Researcher: How does a small helical protein grip a surface where oily and aromatic side chains lie right beside acidic ones? It has to cover the first kind without stranding the charges of the second. The target is an HTH hxlR-type domain-containing protein from Lentilactobacillus senioris, and the binder is an 86-residue minibinder.

Target: MAVHDVNFSTYVGLEIIADKWNALILTQLTSEFIPFMELRTAIRGISTFNFLLKLEQLEELNLVASNTDYEYRLTANGQQIQRILAHIETLGRQALNHLATEVN

Starting binder: PTLPERIADAYRQVRALAKIAQLARMEKEAGRSPADWLEDGEERMADFREVLASLERTGGPLAEEAVADLSERLRQASELAQEVAG

The two are predicted to dock like this:
């Protein structure tokens, strides 16, 4: 059986990590609740409104959890995605280093 | 997008506007200026009224019920933002 596309579950995962704001939020959070104000200070270039929409979308995906004090943390799934993002960065750096060696 | 998807998105937007008003109040209570947050919220409230108008033009029982509820939620968020600003 030939495969011409990624399965839907893989596609969803790729869409999550390809979003710049998702990646920034997921790498900034930890398993401990931090106030929205602290998170907002760390991530610049997005409006507060759009930031809150991103956080709600990540909650709907069970990657982020919140409480009634507007504090946010990673869920277990969010921590797994954060680890995946760290590995992607490492591989990306290795690829860039290889390209620099080829040029030089 | 479908009408149910547009309505779900509208609810996400009005919830975010309500959160901005609450966060602005928390900033003011902490002794910090809420001004940047209220400005962002005010601009987005204006944009959201256009979302409501679009849903109202679509018509039908689902859209009409959603617009009524969304309008009340917007009124509550706007009222809080004005109190924080004042």
């Amino acid at each position: 059986m030939a495969v011409h596309d990624v399965n839907f579950s893989t596609y969803v995962g790729l869409e999550i990590i390809a979003d710049k704001w998702n990646a920034l939020i997921l790498t900034q959070l930890t398993s401990e609740f931090i106030p929205f104000m602290e998170l907002r200070t760390a991530i610049r270039g997005i409006s507060t409104f759009n930031f809150l929409l991103k956080l709600e979308q990540l909650e709907e995906l069970n990657l982020v959890a919140s409480n009634t004090d507007y504090e946010y943390r990673l869920t277990a799934n969010g921590q797994q995605i954060q680890r995946i993002l760290a590995h992607i960065e490492t591989l990306g750096r290795q690829a860039l280093n290889h390209l620099a060696t080829e040029v030089n | 997008p479908t009408l149910p998807e547009r309505i779900a998105d509208a609810y996400r937007q009005v919830r975010a506007l309500a959160k901005i008003a609450q966060l602005a109040r928390m900033e003011k209570e902490a002794g910090r200026s809420p001004a940047d947050w209220l400005e962002d919220g005010e601009e987005r409230m204006a944009d959201f009224r256009e979302v409501l108008a679009s849903l109202e033009r679509t018509g039908g029982p689902l859209a009409e019920e959603a617009v009524a509820d969304l309008s009340e939620r917007l009124r509550q968020a706007s009222e809080l933002a004005q109190e924080v600003a004042g």

Modeller: All the structures and binding changes here come from computation, not from observation. In the starting model, the binder's first helix runs across target F49, L52, L53 and Y70, with arginines paired to target E56 and E60. Its second helix reaches target F36, M37 and F49. Mutations are always in the binder, and each step is compared with the running best, initially the starting design.

Researcher: Where does A16Q land relative to the running best?

Modeller: Far below it in the prediction, so it is dropped. Binder A16, on the first helix, lies against target F49 and L53. With glutamine there, the model cannot place the binder reliably. The likely reason is that a longer, polar side chain does not fit where the helix comes so close to a hydrophobic surface.

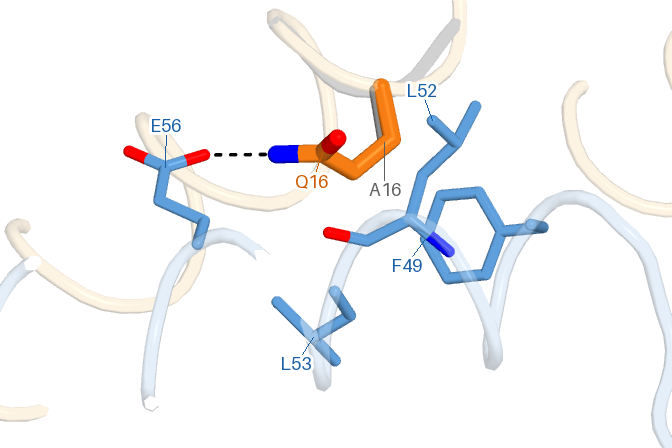
A16Q near target F49, L52, L53 and E56, with the old side chain in gray, the new one in orange and target residues in blue. In every panel, a dashed line is a polar contact in that particular model; only those that persist from model to model count as bonds in the text.

Researcher: Is R15W+L17Y+R44W bad news for binding?

Modeller: Yes, very bad news by the prediction, and it is discarded. On the first helix, binder R15 forms a salt bridge with target E56, and L17 touches target F49, as does R44 from the second helix. The variant has no dependable bound arrangement. Losing the charge pair or crowding F49 with large rings could each be responsible.

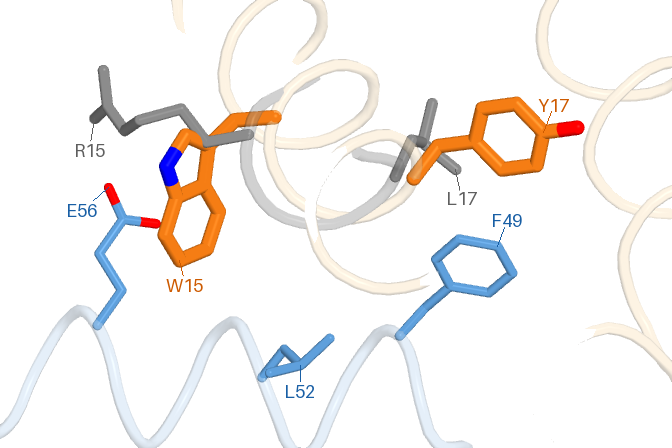
R15W and L17Y with target F49, L52 and E56.

Researcher: Could Q13L+E27D give the binder a tighter hold?

Modeller: No, the predicted hold is far looser, so the starting design stays. Both positions are on the first helix, Q13 against target F49 and E27 against target M37. Aspartate has less reach than glutamate and favors helices less, but with no trustworthy model of the complex, the contacts cannot say which mutation matters.

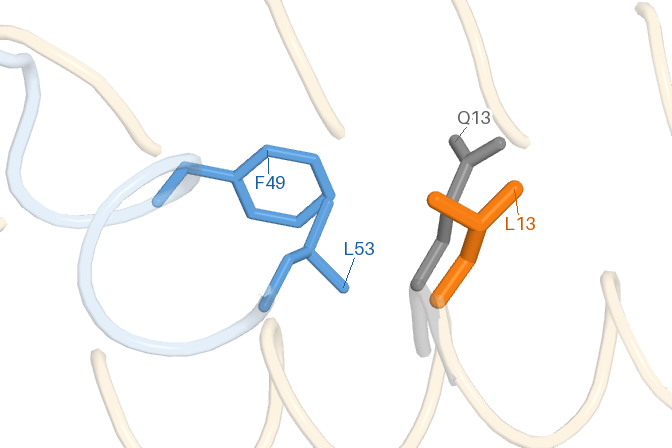
Q13L with target F49 and L53.

Researcher: Does the D40E+R44Y variant still hold onto the target as well as before?

Modeller: Yes, and even better in the prediction, so it becomes the running best. Both sit on the second helix. Binder D40 only grazes the target, whereas E40 rests against target S47 and T48 and hydrogen bonds to the T48 side chain and the backbone of T48 and F49. The extra methylene probably lets the carboxylate reach the start of a target helix, where exposed backbone NH groups welcome an acid. Binder Y44 keeps the contact with target F49 and adds hydrogen bonds to target S47 and N50, so either mutation may contribute.

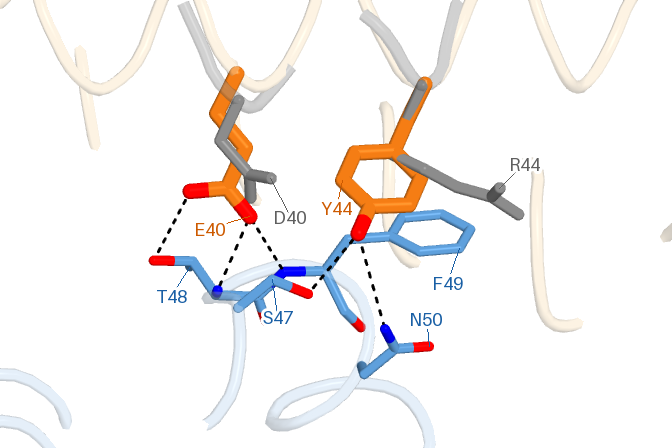
D40E and R44Y with target S47, T48, F49 and N50.

Researcher: Where does R12I+K19A+E40D land?

Modeller: Below the running best, as computed, and it is set aside. On the first helix, I12 loses the arginine's salt bridge to target E60 and only skims target L53 and E56, while A19 still touches target L52 and Y70. Binder D40 gives up the glutamate's hydrogen bonds. That fits the idea that reach matters at position 40, though this step does not isolate it.

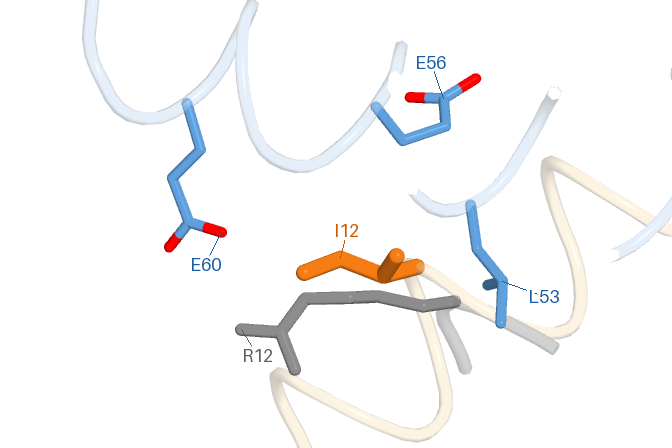
R12I with target L53, E56 and E60.

Researcher: Is W37L bad news for binding?

Modeller: No, it is predicted to be very good news, and it is carried forward. Binder W37, on the second helix, contacts target F36, M37 and T48. Leucine lets go of F36 but keeps the other two, and binder I20 gains contact with target T48. I infer that the smaller hydrophobic side chain lets the helices settle against the target more comfortably than the bulky indole does.

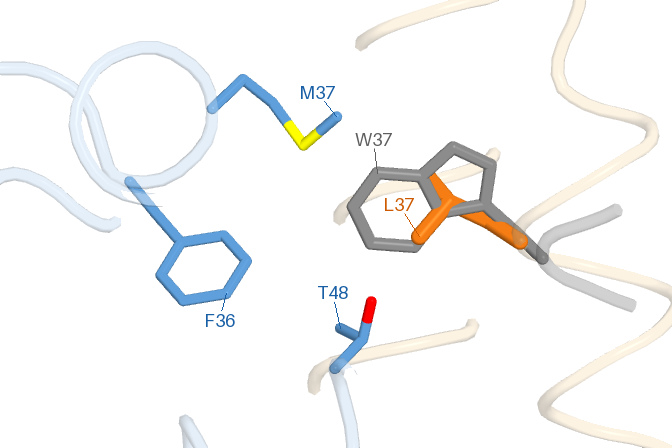
W37L with target F36, M37 and T48.

Researcher: Could M26T tighten the hold?

Modeller: No, the model gives a looser hold, so methionine stays. Binder M26, late in the first helix, lies against the ring of target Y70, while threonine makes no lasting contact with the target. A long, flexible, nonpolar side chain seems suited to reaching that ring.

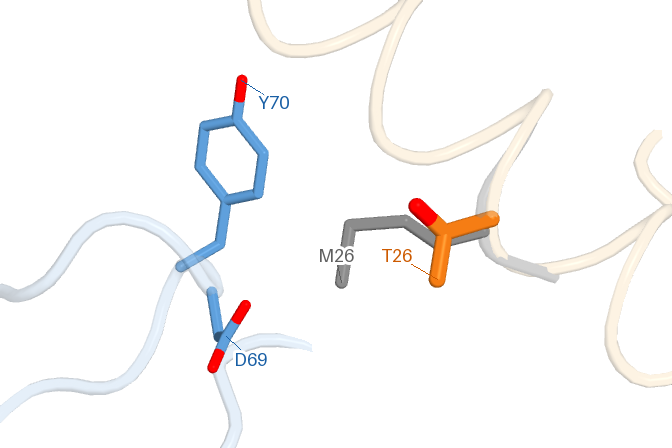
M26T with target D69 and Y70.

Researcher: Does Y11R+R12E+Y44K hold on as well as the running best?

Modeller: Yes, and better, as predicted, making it the new running best. Position 11, on the first helix, has no stable target contact before or after. Binder E12 trades the salt bridge with target E60 for contact with target L53 and a hydrogen bond to target Q57. Binder K44 keeps target F49 but loses target S47, and binder K19 gains a salt bridge to target E56. The new interactions may outweigh the losses, but E12 also sits near the like charges of target E56 and E60, so the contacts explain the gain only partly. No one mutation can take the credit.

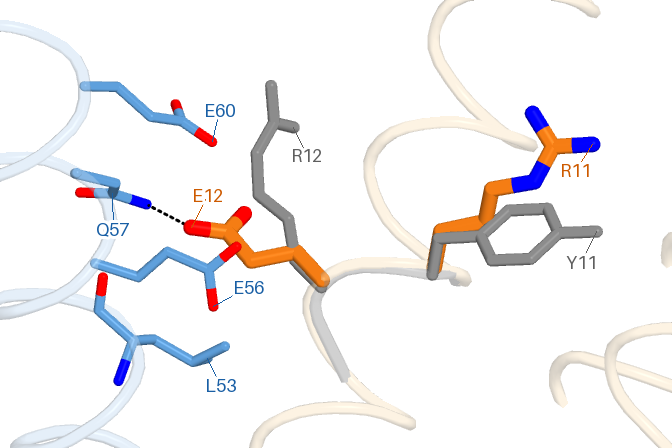
R12E and Y11R with target L53, E56, Q57 and E60.

Researcher: Where does E40M land relative to the running best?

Modeller: Below it in the prediction, so glutamate is retained. Methionine touches target F49 but loses the hydrogen bonds to target T48 and the neighboring backbone. Binder L37 also slips away from target M37. This mutation comes alone, which makes it the clearest sign that a nonpolar contact cannot replace the carboxylate's bonds here.

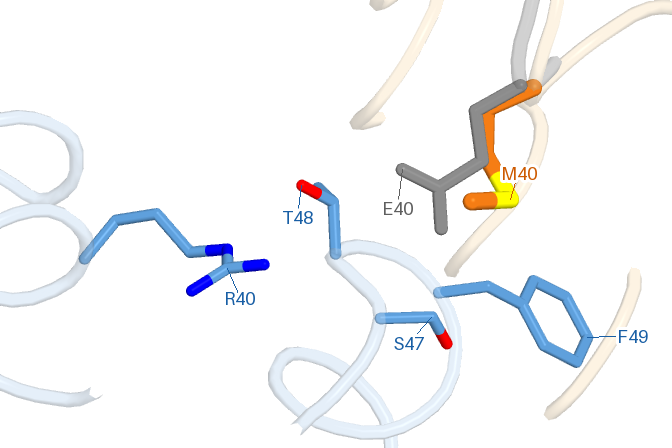
E40M with target R40, S47, T48 and F49.

Researcher: Is K19M+I20T bad news for binding?

Modeller: Yes, the prediction is worse, and neither is kept. Binder M19 preserves the contacts with target L52 and Y70 but cannot pair with target E56. Next along the first helix, I20 fits against target T48, F49 and L52, which the smaller, more polar threonine hardly reaches. Binder E40 gains a salt bridge to target R40 but loses its bond to the target F49 backbone. Both the lost charge and the thinner hydrophobic cover are plausible costs.

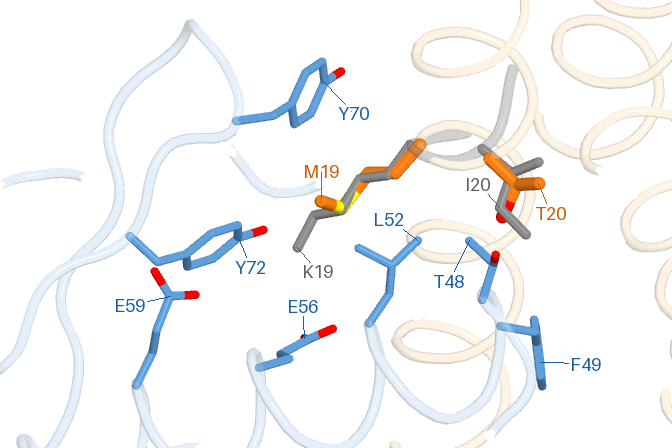
K19M and I20T with target T48, F49, L52, E56, E59, Y70 and Y72.

Researcher: Could E12D+R15L+E40L give a tighter hold?

Modeller: No, a looser one is expected, and the running best stands. Binder D12 remains near the target's acids while losing target L53 and Q57. Binder L15 touches target E56 without a salt bridge, and L40 touches target T48 and F49 without hydrogen bonds. A new bond from the binder's A16 backbone to target E56 apparently does not make up for these losses.

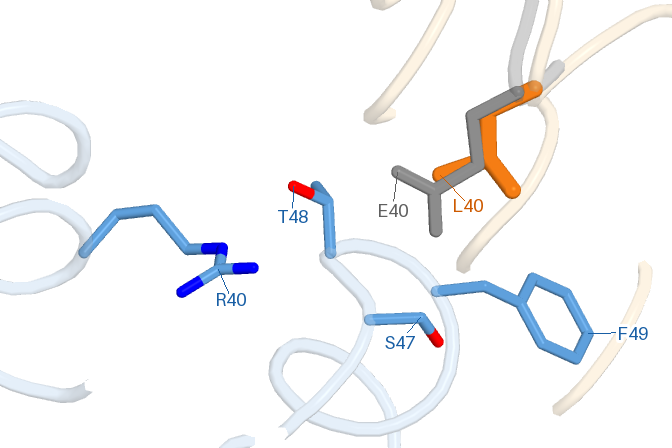
E40L with target R40, S47, T48 and F49.

Researcher: Does Q13M+R15H hold on as well as before?

Modeller: No, it is modelled to hold less well and is dropped. Binder M13 touches target F49, as glutamine does. Binder H15 hydrogen bonds to target E56, replacing the arginine's salt bridge and close contact. Histidine is shorter and mostly neutral, so a weaker pairing with that acid is a reasonable suspect, though methionine may contribute too.

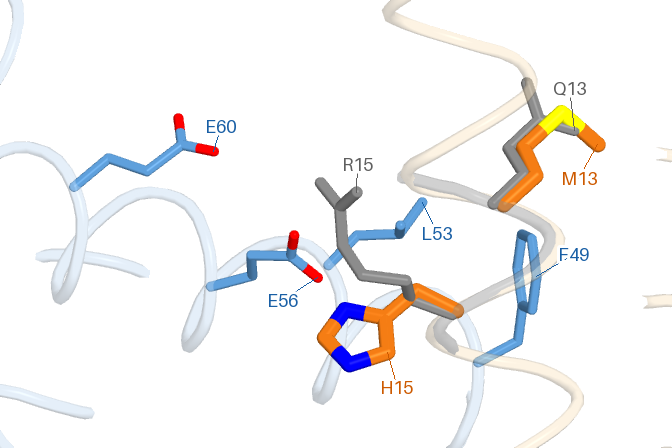
Q13M and R15H with target F49, L53, E56 and E60.

Researcher: Where does E12Q+M26V+L37I land?

Modeller: Far below the running best in the prediction, so it goes no further. Binder Q12 removes the like-charge pairing but loses the bond to target Q57. Binder V26 only brushes target Y70, and I37 keeps target T48 but loses target M37. The salt bridge from binder K19 and a backbone bond from binder E40 also disappear. Valine and isoleucine branch close to the backbone, which may alter the fit enough to disturb these other contacts.

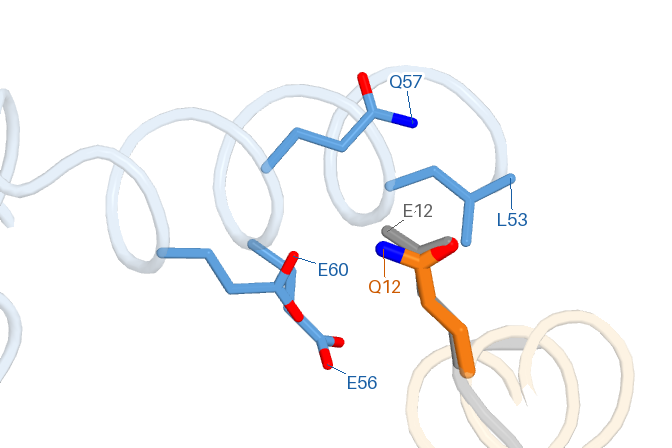
E12Q with target L53, E56, Q57 and E60.

Researcher: Is K19Y+E40S+K44L bad news for binding?

Modeller: Yes, the predicted loss is large, and none is adopted. Binder Y19 keeps target L52 and Y70 and hydrogen bonds to target Y72, but gives up the salt bridge to target E56. Binder S40 still bonds to target T48 but loses the backbone bonds. Although L44 stays on target F49, binder L17 leaves it, and binder A16 leaves target L53. This suggests that the first helix sits less well on the hydrophobic patch.

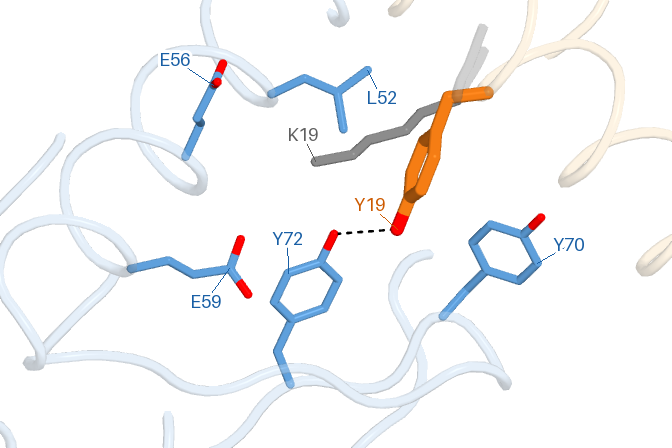
K19Y with target L52, E56, E59, Y70 and Y72.

Researcher: Could M26W+E40H tighten the hold?

Modeller: No, the computed hold is much looser, and the pair is rejected. No reliable complex emerges, so there are no new contacts to read. Tryptophan may be too bulky beside target Y70, and histidine is probably a poor substitute for the carboxylate at target T48 and F49.

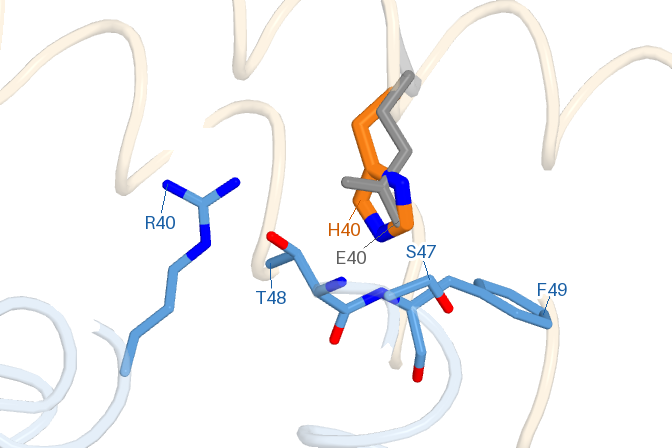
E40H, with the variant laid onto the earlier design's pose, beside target R40, S47, T48 and F49.

Researcher: Does E12F+I20E+L37K still hold on as well?

Modeller: No, far less well by the prediction, so the running best is unchanged. Binder F12 lies against target E56, Q57 and E60 without the hydrogen bond to Q57. Binder E20 puts a charge against target T48 and F49 and loses target L52, while K37 keeps target M37 but loses T48. Binder E40 also loses its bond to the T48 side chain. Charges in two formerly hydrophobic positions are a likely cost.

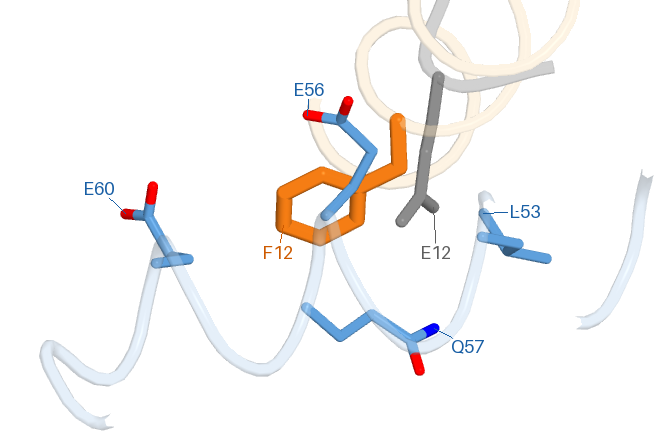
E12F with target L53, E56, Q57 and E60.

Researcher: Which design comes out best overall?

Modeller: The one carrying Y11R+R12E+W37L+D40E+R44K relative to the start. It is predicted to bind far better than the starting design, and its interface is modelled with confidence.

Final binder: PTLPERIADAREQVRALAKIAQLARMEKEAGRSPADLLEEGEEKMADFREVLASLERTGGPLAEEAVADLSERLRQASELAQEVAG

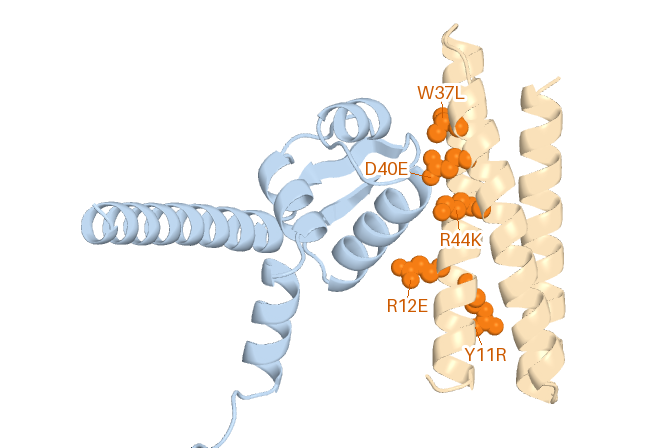
The whole final complex, with the target in pale blue, the binder in pale orange and side chains that differ from the start as orange spheres.

Researcher: What does this target want from a binder?

Modeller: The predictions favor a close hydrophobic fit bordered by polar side chains of the right length. The firmest evidence comes from single mutations: a small alanine at binder 16 against target F49 and L53, methionine at 26 reaching target Y70, leucine in preference to tryptophan at 37 beside target M37 and T48, and glutamate at 40 bonding to target T48 and the adjoining backbone.

Combined mutations suggest, less firmly, keeping hydrophobic I20 over target F49 and L52, and positive R15 and K19 beside target E56. Binder L17 and L23 complete the modelled hydrophobic face. Glutamate at 12 and lysine at 44 belong to the best design, but their individual value is unresolved.

The predictions argue against a larger polar residue at 16, short branched residues at 26, charges at 20 and 37, and replacements at 40 that give up the backbone hydrogen bonds.